# Nanobody mutations at the surface of translation initiation factor IF-1

The target was translation initiation factor IF-1 1 from Symbiobacterium thermophilum, a small protein that helps the bacterial ribosome begin translation. The site on it spanned several strands and their neighbouring loops, mixing nonpolar side chains with charged ones.

Target sequence: MARSDMIEVDGVIVEPRSNGFFTVRLDLENQPEVIAHLGGKLRRHYIRVVPGDRVTVELSPYDLTRGRIVYRYRH

Starting nanobody sequence: QWQLVESGGGLVQAGGSLRLSCTASGFSYPPYISAWYRQTAGNEREWVAFILGSTLTKYAKSVKGRFTISRDNAKNTVYLQMNSLKPEDTAVYYCATVDTDLPRSRSTLYWGQGTPVTVSS

A model of the two together, with the target as the first chain:
Amino acid sequence: MARSDMIEVDGVIVEPRSNGFFTVRLDLENQPEVIAHLGGKLRRHYIRVVPGDRVTVELSPYDLTRGRIVYRYRH
Amino acid sequence: QWQLVESGGGLVQAGGSLRLSCTASGFSYPPYISAWYRQTAGNEREWVAFILGSTLTKYAKSVKGRFTISRDNAKNTVYLQMNSLKPEDTAVYYCATVDTDLPRSRSTLYWGQGTPVTVSS
């Protein structure tokens, strides 16, 4: 099942990058940073993110090089 | 230059155990996203296990409960402990690690050369 293969982790948007990607600092030891894009659900609902926003990032073993932002927390 | 070196493969009887190791060097950041994949001839590489940081792990259904991925950050080494091995676990096992190039907004998945595992009945 695709969802059982995914890891979700919370983090903070650090800055926008090119082509609709973002740097996200994860809530893990040593605060690793990953490259992620807005997931289709958020894009369909016209949700945007800015530096400082808290988000949930989904990582897939079928594409470990890019995370997907699946949730934006309210401030 | 970066390098991933796998070890620990070999021939083992069904029901046995092996521990695979993958040591990383030369990466721009400490690798926090690592995985094991495996491949039989003529097929695509199949995901086996994934670790994020030192504690967040996921496993393919076919290995869950039998395999354990772990990390030793002091040695820059990721392990795959394989218990209760079955003939269908026979494959070349590849370690993979993500290197993130923040200035170029790019992450790349790097692979080791593979370590063969054969499980005989």
């Amino acid at each position: 099942m695709a969802r059982s293969d995914m890891i979700e982790v919370d983090g903070v948007i650090v800055e926008p990058r090119s082509n609709g990607f973002f740097t996200v600092r994860l809530d893990l030891e040593n605060q690793p940073e990953v490259i992620a894009h807005l997931g289709g659900k958020l894009r369909r609902h016209y949700i945007r993110v800015v530096p400082g926003d808290r988000v949930t990032v989904e990582l897939s073993p079928y594409d470990l090089t890019r995370g997907r932002i699946v949730y934006r927390y309210r401030h | 230059q970066w390098q991933l070196v796998e070890s620990g493969g070999g021939l083992v009887q069904a029901g046995g155990s092996l521990r695979l190791s993958c040591t990383a060097s030369g990466f721009s950041y400490p690798p926090y996203i690592s995985a094991w994949y495996r491949q039989t001839a003529g097929n695509e590489r199949e995901w086996v296990a994934f670790i994020l940081g030192s504690t967040l792990t996921k496993y393919a259904k076919s290995v869950k409960g039998r395999f354990t991925i772990s990390r030793d950050n002091a040695k820059n080494t990721v392990y795959l402990q394989m218990n209760s091995l079955k003939p269908e676990d026979t494959a070349v096992y590849y370690c993979a690690t993500v290197d993130t190039d923040l200035p170029r907004s790019r992450s790349t998945l790097y692979w080791g050369q593979g370590t063969p595992v054969t499980v005989s009945s």

All structures and binding outcomes here were computational predictions, not laboratory measurements. Residues are numbered sequentially along each chain, not by an antibody scheme.

At the start, the binder's CDR2 loop covered a nonpolar patch around target Ile7, Val9 and Leu59. Binder Ile33, Phe50, Val98 and Leu109 surrounded target Leu64, while CDR3 reached target Arg17, Ile35 and Thr65. Each design was made from, and compared with, the parent sequence, meaning the best binder sequence up to that point.

## Glycine 53 to proline and serine 107 to methionine

With proline at 53 and methionine at 107, predicted affinity fell sharply. Gly53 in CDR2 had made no steady target contact, while Ser107 in CDR3 had hydrogen-bonded to the backbone of target Thr65. The variant could not be placed reliably on the target, so its contacts offered no explanation. Proline restricts the backbone far more than glycine and may have distorted CDR2. Neither mutation was kept.

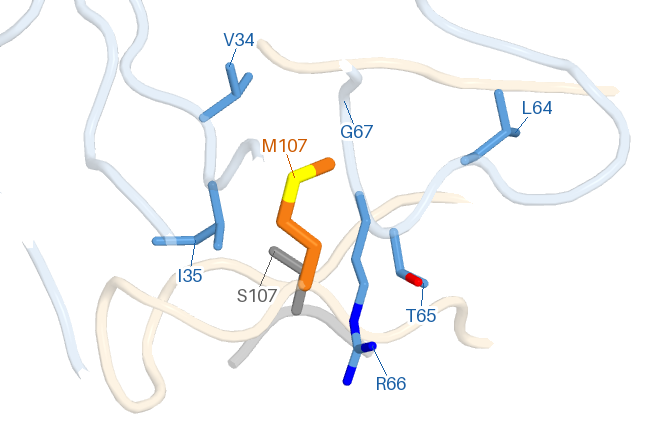
Serine 107 to methionine, overlaid on the starting pose near target Val34, Ile35 and Thr65, with the old side chain gray, the new one orange and target residues blue. Throughout, dashed lines are the polar contacts of just the one model drawn; the text goes by what most predictions agree on, which may be fewer bonds.

## Tyrosine 29 to serine and serine 107 to methionine

Pairing serine at 29 with the same methionine gave a better predicted binder, which became the parent sequence. Position 29 in CDR1 had no lasting target contact before or after. Met107 gave up serine's hydrogen bond but lay against target Val34, Ile35, Thr65 and Arg66, and binder Tyr32 gained contact with target Glu29.

A long, flexible, nonpolar side chain plausibly suited the target's valine and isoleucine, although this design alone could not apportion the credit. It also pointed to proline as the likelier cause of the previous loss.

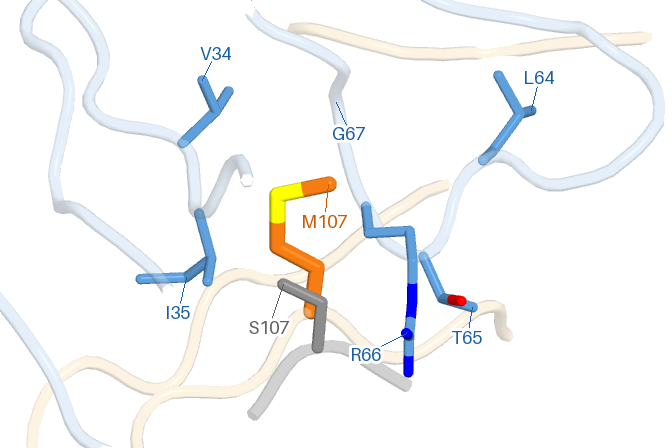
Serine 107 to methionine beside target Val34, Ile35, Thr65 and Arg66.

## Methionine 107 to tyrosine

Tyrosine at 107 made the modelled interaction much weaker, so methionine stayed. The ring still touched target Val34, Ile35 and Thr65 but no longer Arg66. Over in CDR2, binder Leu52 lost target Ile7, Val9 and Leu59. That distant loss suggested that the rigid ring could be accommodated only by shifting the nanobody on the target.

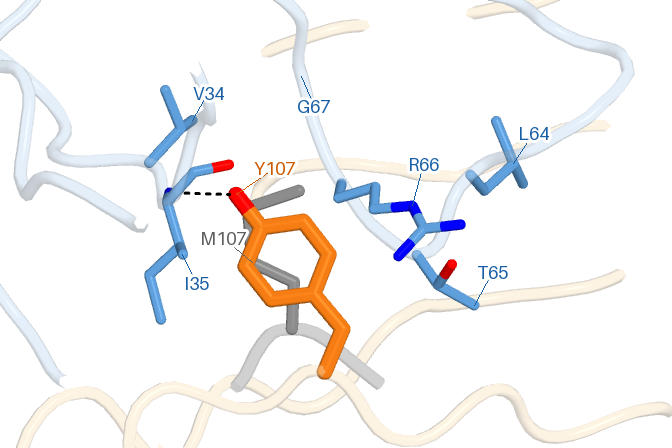
Methionine 107 to tyrosine beside target Val34, Ile35, Thr65 and Arg66.

## Threonine 100 to isoleucine

Predicted affinity was about the same with isoleucine at 100, and the parent sequence was retained. In the parent, this CDR3 threonine hydrogen-bonded to the backbone of target Glu33. Isoleucine, lacking a hydroxyl, rested against target Val34 instead. Binder Leu102 gained target Ile35, while binder Tyr32 lost target Glu29. The added nonpolar contact seemed to offset what was given up.

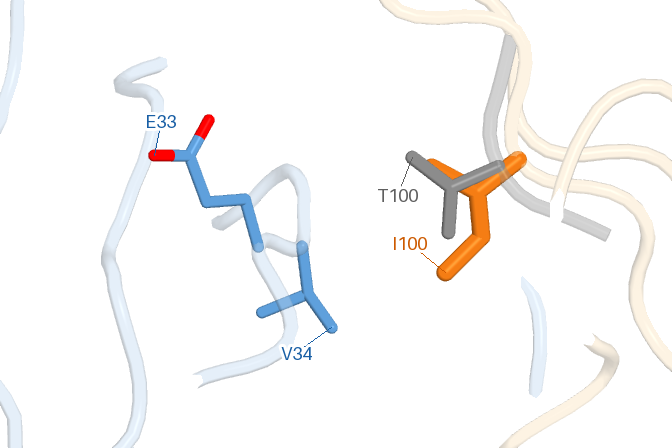
Threonine 100 to isoleucine near target Glu33 and Val34.

## Isoleucine 33 to leucine and proline 103 to glutamate

With leucine at 33 and glutamate at 103, predicted affinity rose, and both mutations were carried forward. Leu33 in CDR1 met target Leu64 as isoleucine had, and its neighbour Tyr32 exchanged target Glu29 for Val34. In CDR3, Pro103 had lacked a steady contact, and Glu103 only grazed target Arg17.

Leucine branches farther from the backbone and may have fitted better, while glutamate may have added some charge attraction. The two contributions could not be separated.

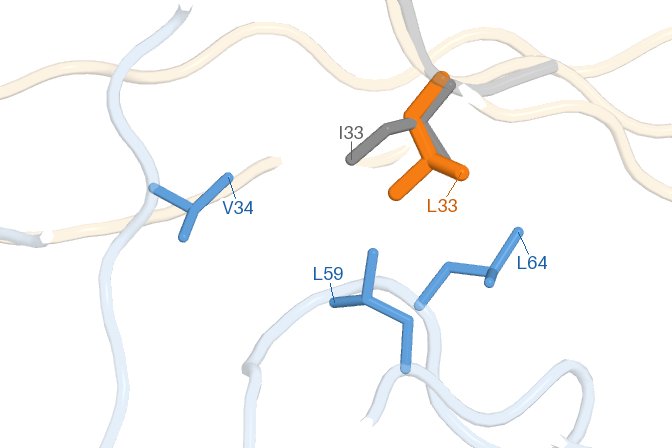
Isoleucine 33 to leucine among target Val34, Leu59 and Leu64.

## Leucine 33 to isoleucine and glutamate 103 to serine

Restoring isoleucine at 33 while placing serine at 103 produced a poorer predicted binder, which was set aside. Ile33 still touched target Leu64, but Ser103 had no steady partner. Binder Tyr32 lost target Val34, and binder Lys58 lost target Asp5. This fitted a benefit from leucine, glutamate or both, since the two positions had again changed together.

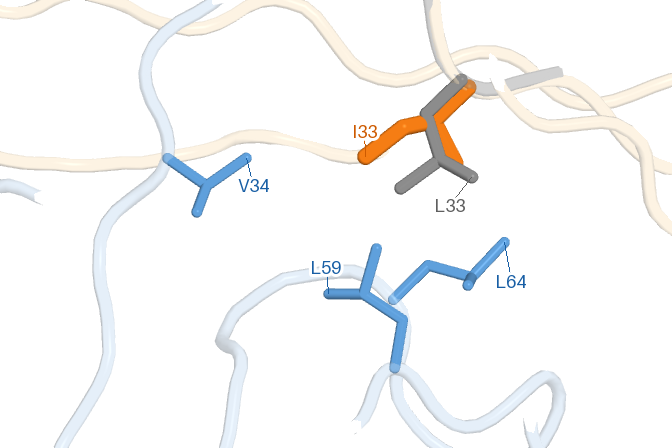
Leucine 33 to isoleucine among target Val34, Leu59 and Leu64.

## Leucine 33 to isoleucine and methionine 107 to serine

The modelled interaction got weaker when 33 and 107 returned to isoleucine and serine, and the parent sequence stood. Ile33 kept its contact with target Leu64. Ser107 regained the hydrogen bond to the backbone of target Thr65 but fell short of target Val34, Ile35 and Arg66. Binder Thr100 also lost its bond to target Glu33, and binder Leu109 left target Leu64, suggesting a more loosely seated CDR3.

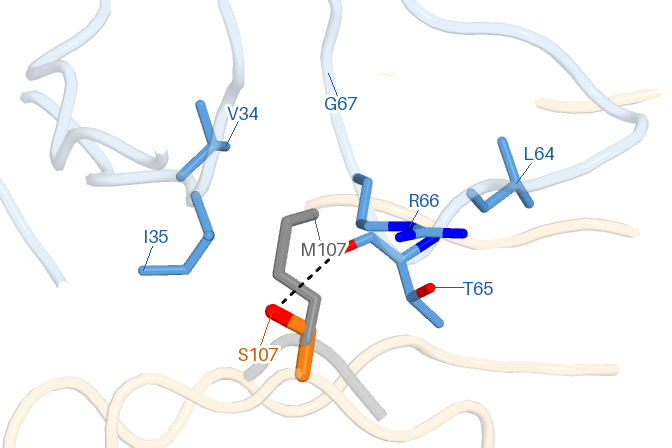
Methionine 107 to serine near target Val34, Ile35, Leu64 and Thr65.

## Leucine 56 to isoleucine and serine 105 to glutamate

Isoleucine at 56 with glutamate at 105 left predicted affinity essentially unchanged, and neither was adopted. Ser105 in CDR3 had hydrogen-bonded to target Arg17. Glu105 formed a salt bridge with that arginine and hydrogen bonds to target Ser18, while its backbone bonded to target Arg66.

In CDR2, however, Ile56 kept target Ile7 but lost Val9, and binder Lys58 lost target Asp5 and Met6. Gains in one loop may have cancelled losses in the other, or neither may have mattered much.

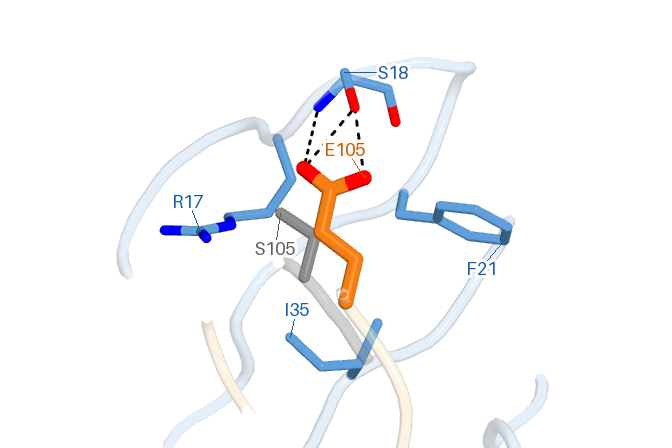
Serine 105 to glutamate beside target Arg17, Ser18, Phe21 and Ile35.

## Serine 105 to glycine and methionine 107 to glutamine

Glycine at 105 and glutamine at 107 were together expected to reduce affinity, and were dropped. Gly105 lost serine's hydrogen bond and only brushed target Arg17. Gln107 still lay against target Val34, Ile35 and Thr65 and bonded to the Ile35 backbone, but binder Thr100 lost its bond to target Glu33. Either glutamine's polarity beside nonpolar side chains or glycine's flexibility and missing hydroxyl could have been responsible.

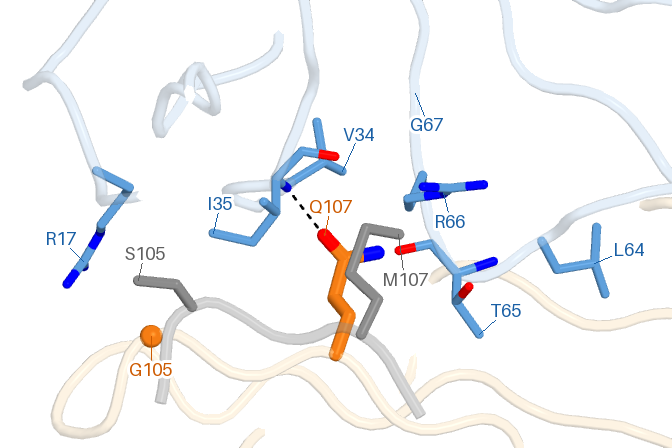
Methionine 107 to glutamine and serine 105 to glycine near target Arg17, Val34, Ile35 and Thr65.

## Leucine 33 to tryptophan and methionine 107 to serine

The design with tryptophan at 33 and serine at 107 was a far poorer predicted binder and was discarded. Trp33 reached target Val34 and Leu59 in addition to Leu64, while Ser107 drew back to target Thr65 alone. The wider reach of tryptophan did not rescue the pair, and its bulk may have crowded a space that leucine already fitted.

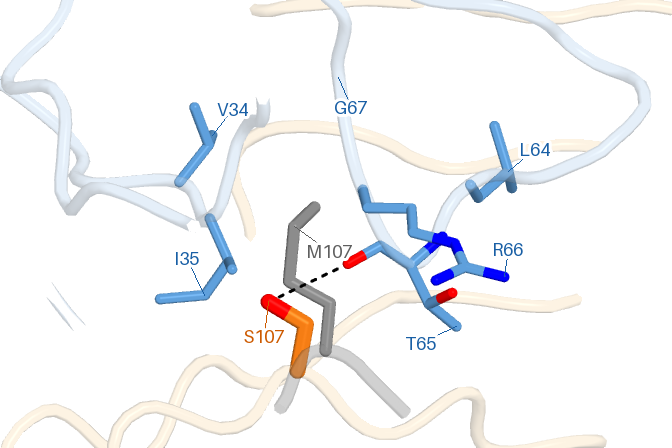
Methionine 107 to serine, with target Val34, Ile35 and Leu64 through Gly67.

## Methionine 107 to serine

Serine at 107 on its own lowered predicted affinity, so methionine remained. Serine again bonded to the backbone of target Thr65 and gave up target Val34, Ile35 and Arg66, while binder Thr100 lost its bond to target Glu33.

This design isolated position 107, suggesting that methionine's broad packing was worth more than serine's hydrogen bond. The loss was smaller than in the preceding design, which implied that Trp33 had carried a cost of its own.

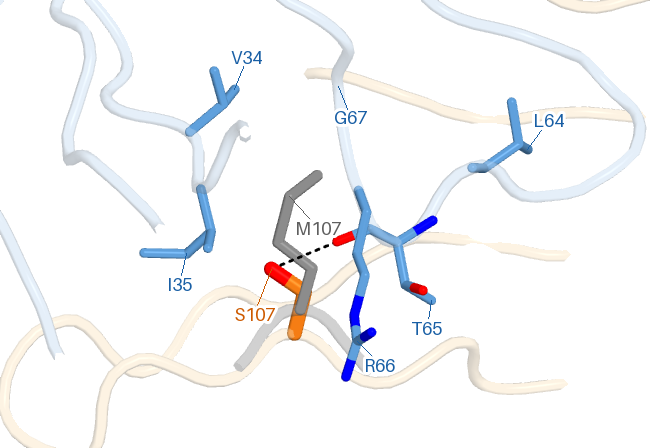
Methionine 107 to serine beside target Val34, Ile35, Thr65 and Arg66.

## Serine 105 to asparagine and methionine 107 to serine

Combining asparagine at 105 with serine at 107 weakened the modelled interaction, leaving the parent sequence in place. Asn105 stayed against target Arg17 but hydrogen-bonded to target Ser18 instead, and binder Asn73 gained a bond to target Glu29. These polar contacts apparently did not make up for losing methionine's packing and the bond from binder Thr100 to target Glu33.

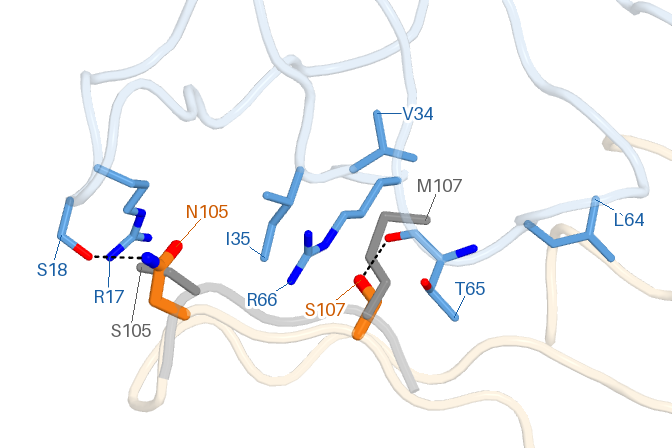
Methionine 107 to serine and serine 105 to asparagine near target Arg17, Ser18, Ile35 and Thr65.

## Leucine 33 to tryptophan and methionine 107 to glutamate

With tryptophan at 33 and glutamate at 107, predicted affinity fell steeply, and neither was kept. Trp33 this time touched only target Leu64. Glu107 contacted target Ile35 and bonded to its backbone, but lost target Val34, Thr65 and Arg66. Binder Leu52 and Leu56 lost target Ile7 and Val9, respectively. A charge beside nonpolar side chains may have compounded the tryptophan's bulk.

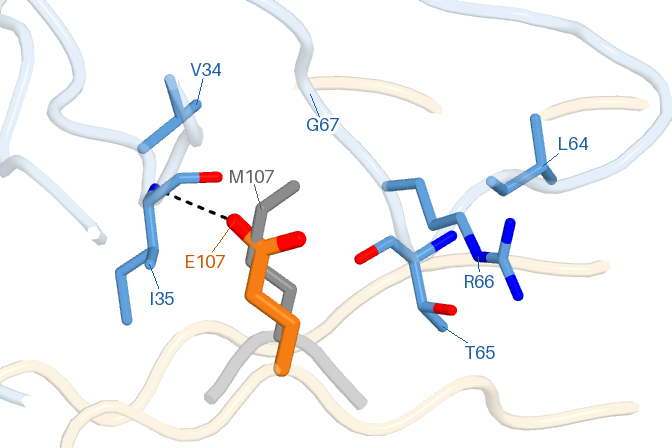
Methionine 107 to glutamate beside target Val34, Ile35 and Thr65.

## Glutamate 103 to proline and methionine 107 to serine

Returning to proline at 103 and serine at 107 gave a poorer predicted binder, which was not carried forward. Proline, like glutamate, only skimmed target Arg17. Ser107 was again confined to target Thr65, and binder Thr100 lost its hydrogen bond. Because serine alone had fared similarly, no separate effect of proline could be discerned.

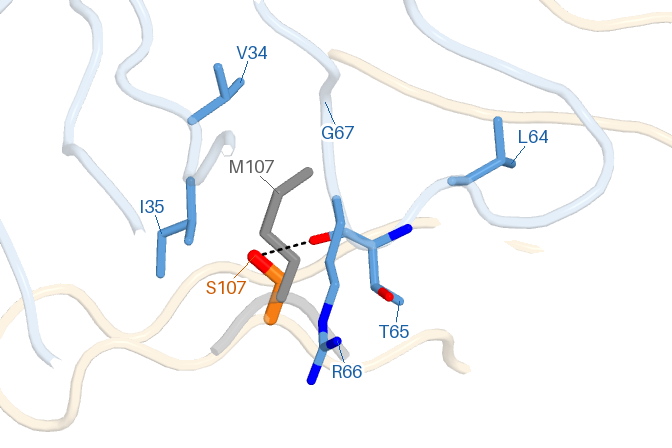
Methionine 107 to serine near target Ile35, Thr65 and Arg66.

## Leucine 52 to valine

Valine at 52 made the modelled interaction stronger, and this design became the parent sequence. Leu52 in CDR2 had touched target Ile7, Val9, Leu28 and Leu59, of which valine kept Ile7 and Leu59. Binder Leu56 also lost target Val9, but binder Tyr37 gained target Leu64 and binder Phe50 gained target Ser60. The shorter side chain may have let the neighbouring binder surface settle closer to the target.

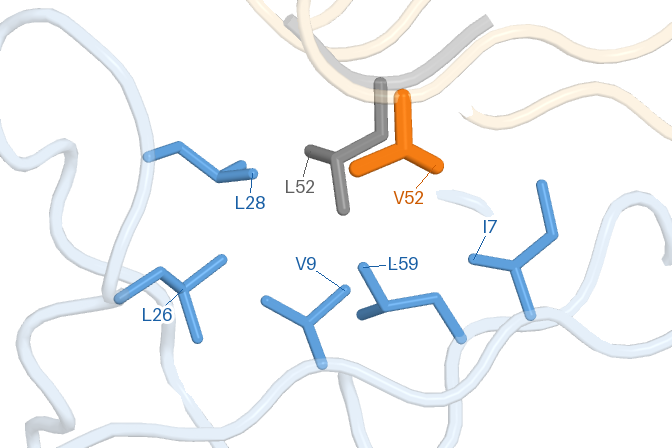
Leucine 52 to valine among target Ile7, Val9, Leu26, Leu28 and Leu59.

## Threonine 57 to valine

Valine at 57 made no appreciable difference to predicted affinity, so threonine stayed. Both residues had only glancing contact with target Ile7, although framework Trp47 of the binder gained packing and a hydrogen bond with target Tyr62. Swapping a hydroxyl for a methyl probably mattered little at this peripheral CDR2 position.

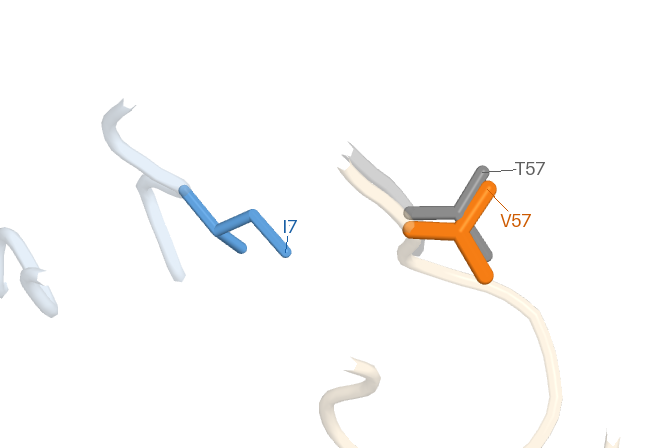
Threonine 57 to valine near target Ile7.

## Valine 98 to tryptophan

Tryptophan at 98 was expected to reduce affinity and was rejected. Both side chains met target Leu64 from CDR3, but with tryptophan present, binder Leu33 lost that same partner. Binder Lys58 lost its bond to the backbone of target Ser4, and binder Leu102 left target Glu33. Despite new contacts from binder Trp47 and Thr100, the large ring seemed to disrupt the shared fit around target Leu64.

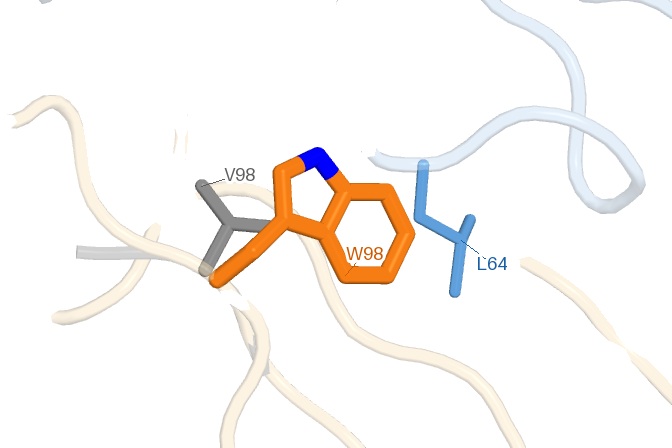
Valine 98 to tryptophan beside target Leu64.

## Serine 105 to aspartate

Predicted affinity held roughly steady with aspartate at 105, and serine was retained. Aspartate replaced serine's hydrogen bond to target Arg17 with a salt bridge and added bonds to target Ser18, while binder Leu102 lost target Glu33. As with glutamate earlier, the cost of stripping water from charged groups may have offset the new polar contacts.

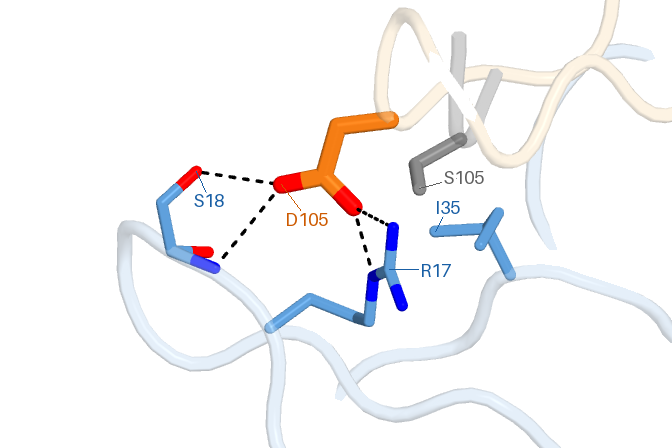
Serine 105 to aspartate beside target Arg17, Ser18 and Ile35.

## The resulting sequence and the target's preferences

The best design was the one that introduced leucine 52 to valine. It also carried tyrosine 29 to serine, isoleucine 33 to leucine, proline 103 to glutamate and serine 107 to methionine. It was a far better predicted binder than the start, with a confidently modelled interface.

Final sequence: QWQLVESGGGLVQAGGSLRLSCTASGFSSPPYLSAWYRQTAGNEREWVAFIVGSTLTKYAKSVKGRFTISRDNAKNTVYLQMNSLKPEDTAVYYCATVDTDLERSRMTLYWGQGTPVTVSS

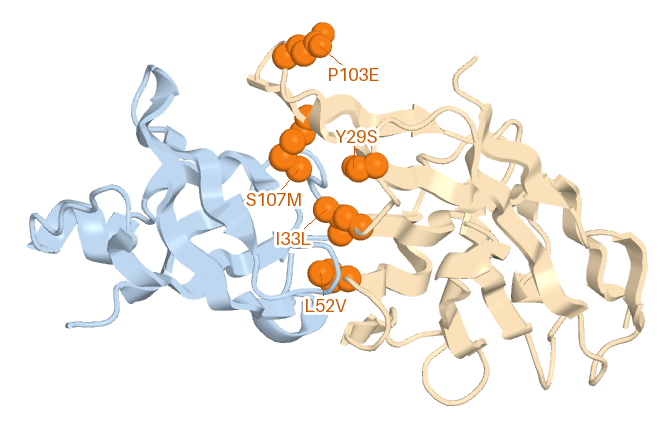
The final complex, with the target pale blue, the binder pale orange and side chains that differ from the start as orange spheres.

The predictions favored well-fitted nonpolar side chains in three areas. Target Leu64 was enclosed by binder Leu33, Tyr37, Phe50, Val98 and Leu109. Target Ile7 was covered by binder Phe50, Val52 and Leu56, with compact valine preferred to leucine at 52. Target Val34, Ile35 and Thr65 were best served by flexible methionine at binder position 107.

Around these areas, binder Tyr37, Lys58 and Thr100 hydrogen-bonded to the backbones of target Pro61, Ser4 and Glu33, respectively. A small polar serine at 105 sufficed for target Arg17, where a salt bridge brought no clear gain.

The predictions argued against tryptophan at 33 or 98 and against serine or tyrosine at 107. Proline at 53, glycine at 105 and glutamine or glutamate at 107 were also suspect, though tested only alongside other mutations. Overall, they favored side chains that fitted without displacing their neighbours over those that simply added bulk or polar bonds.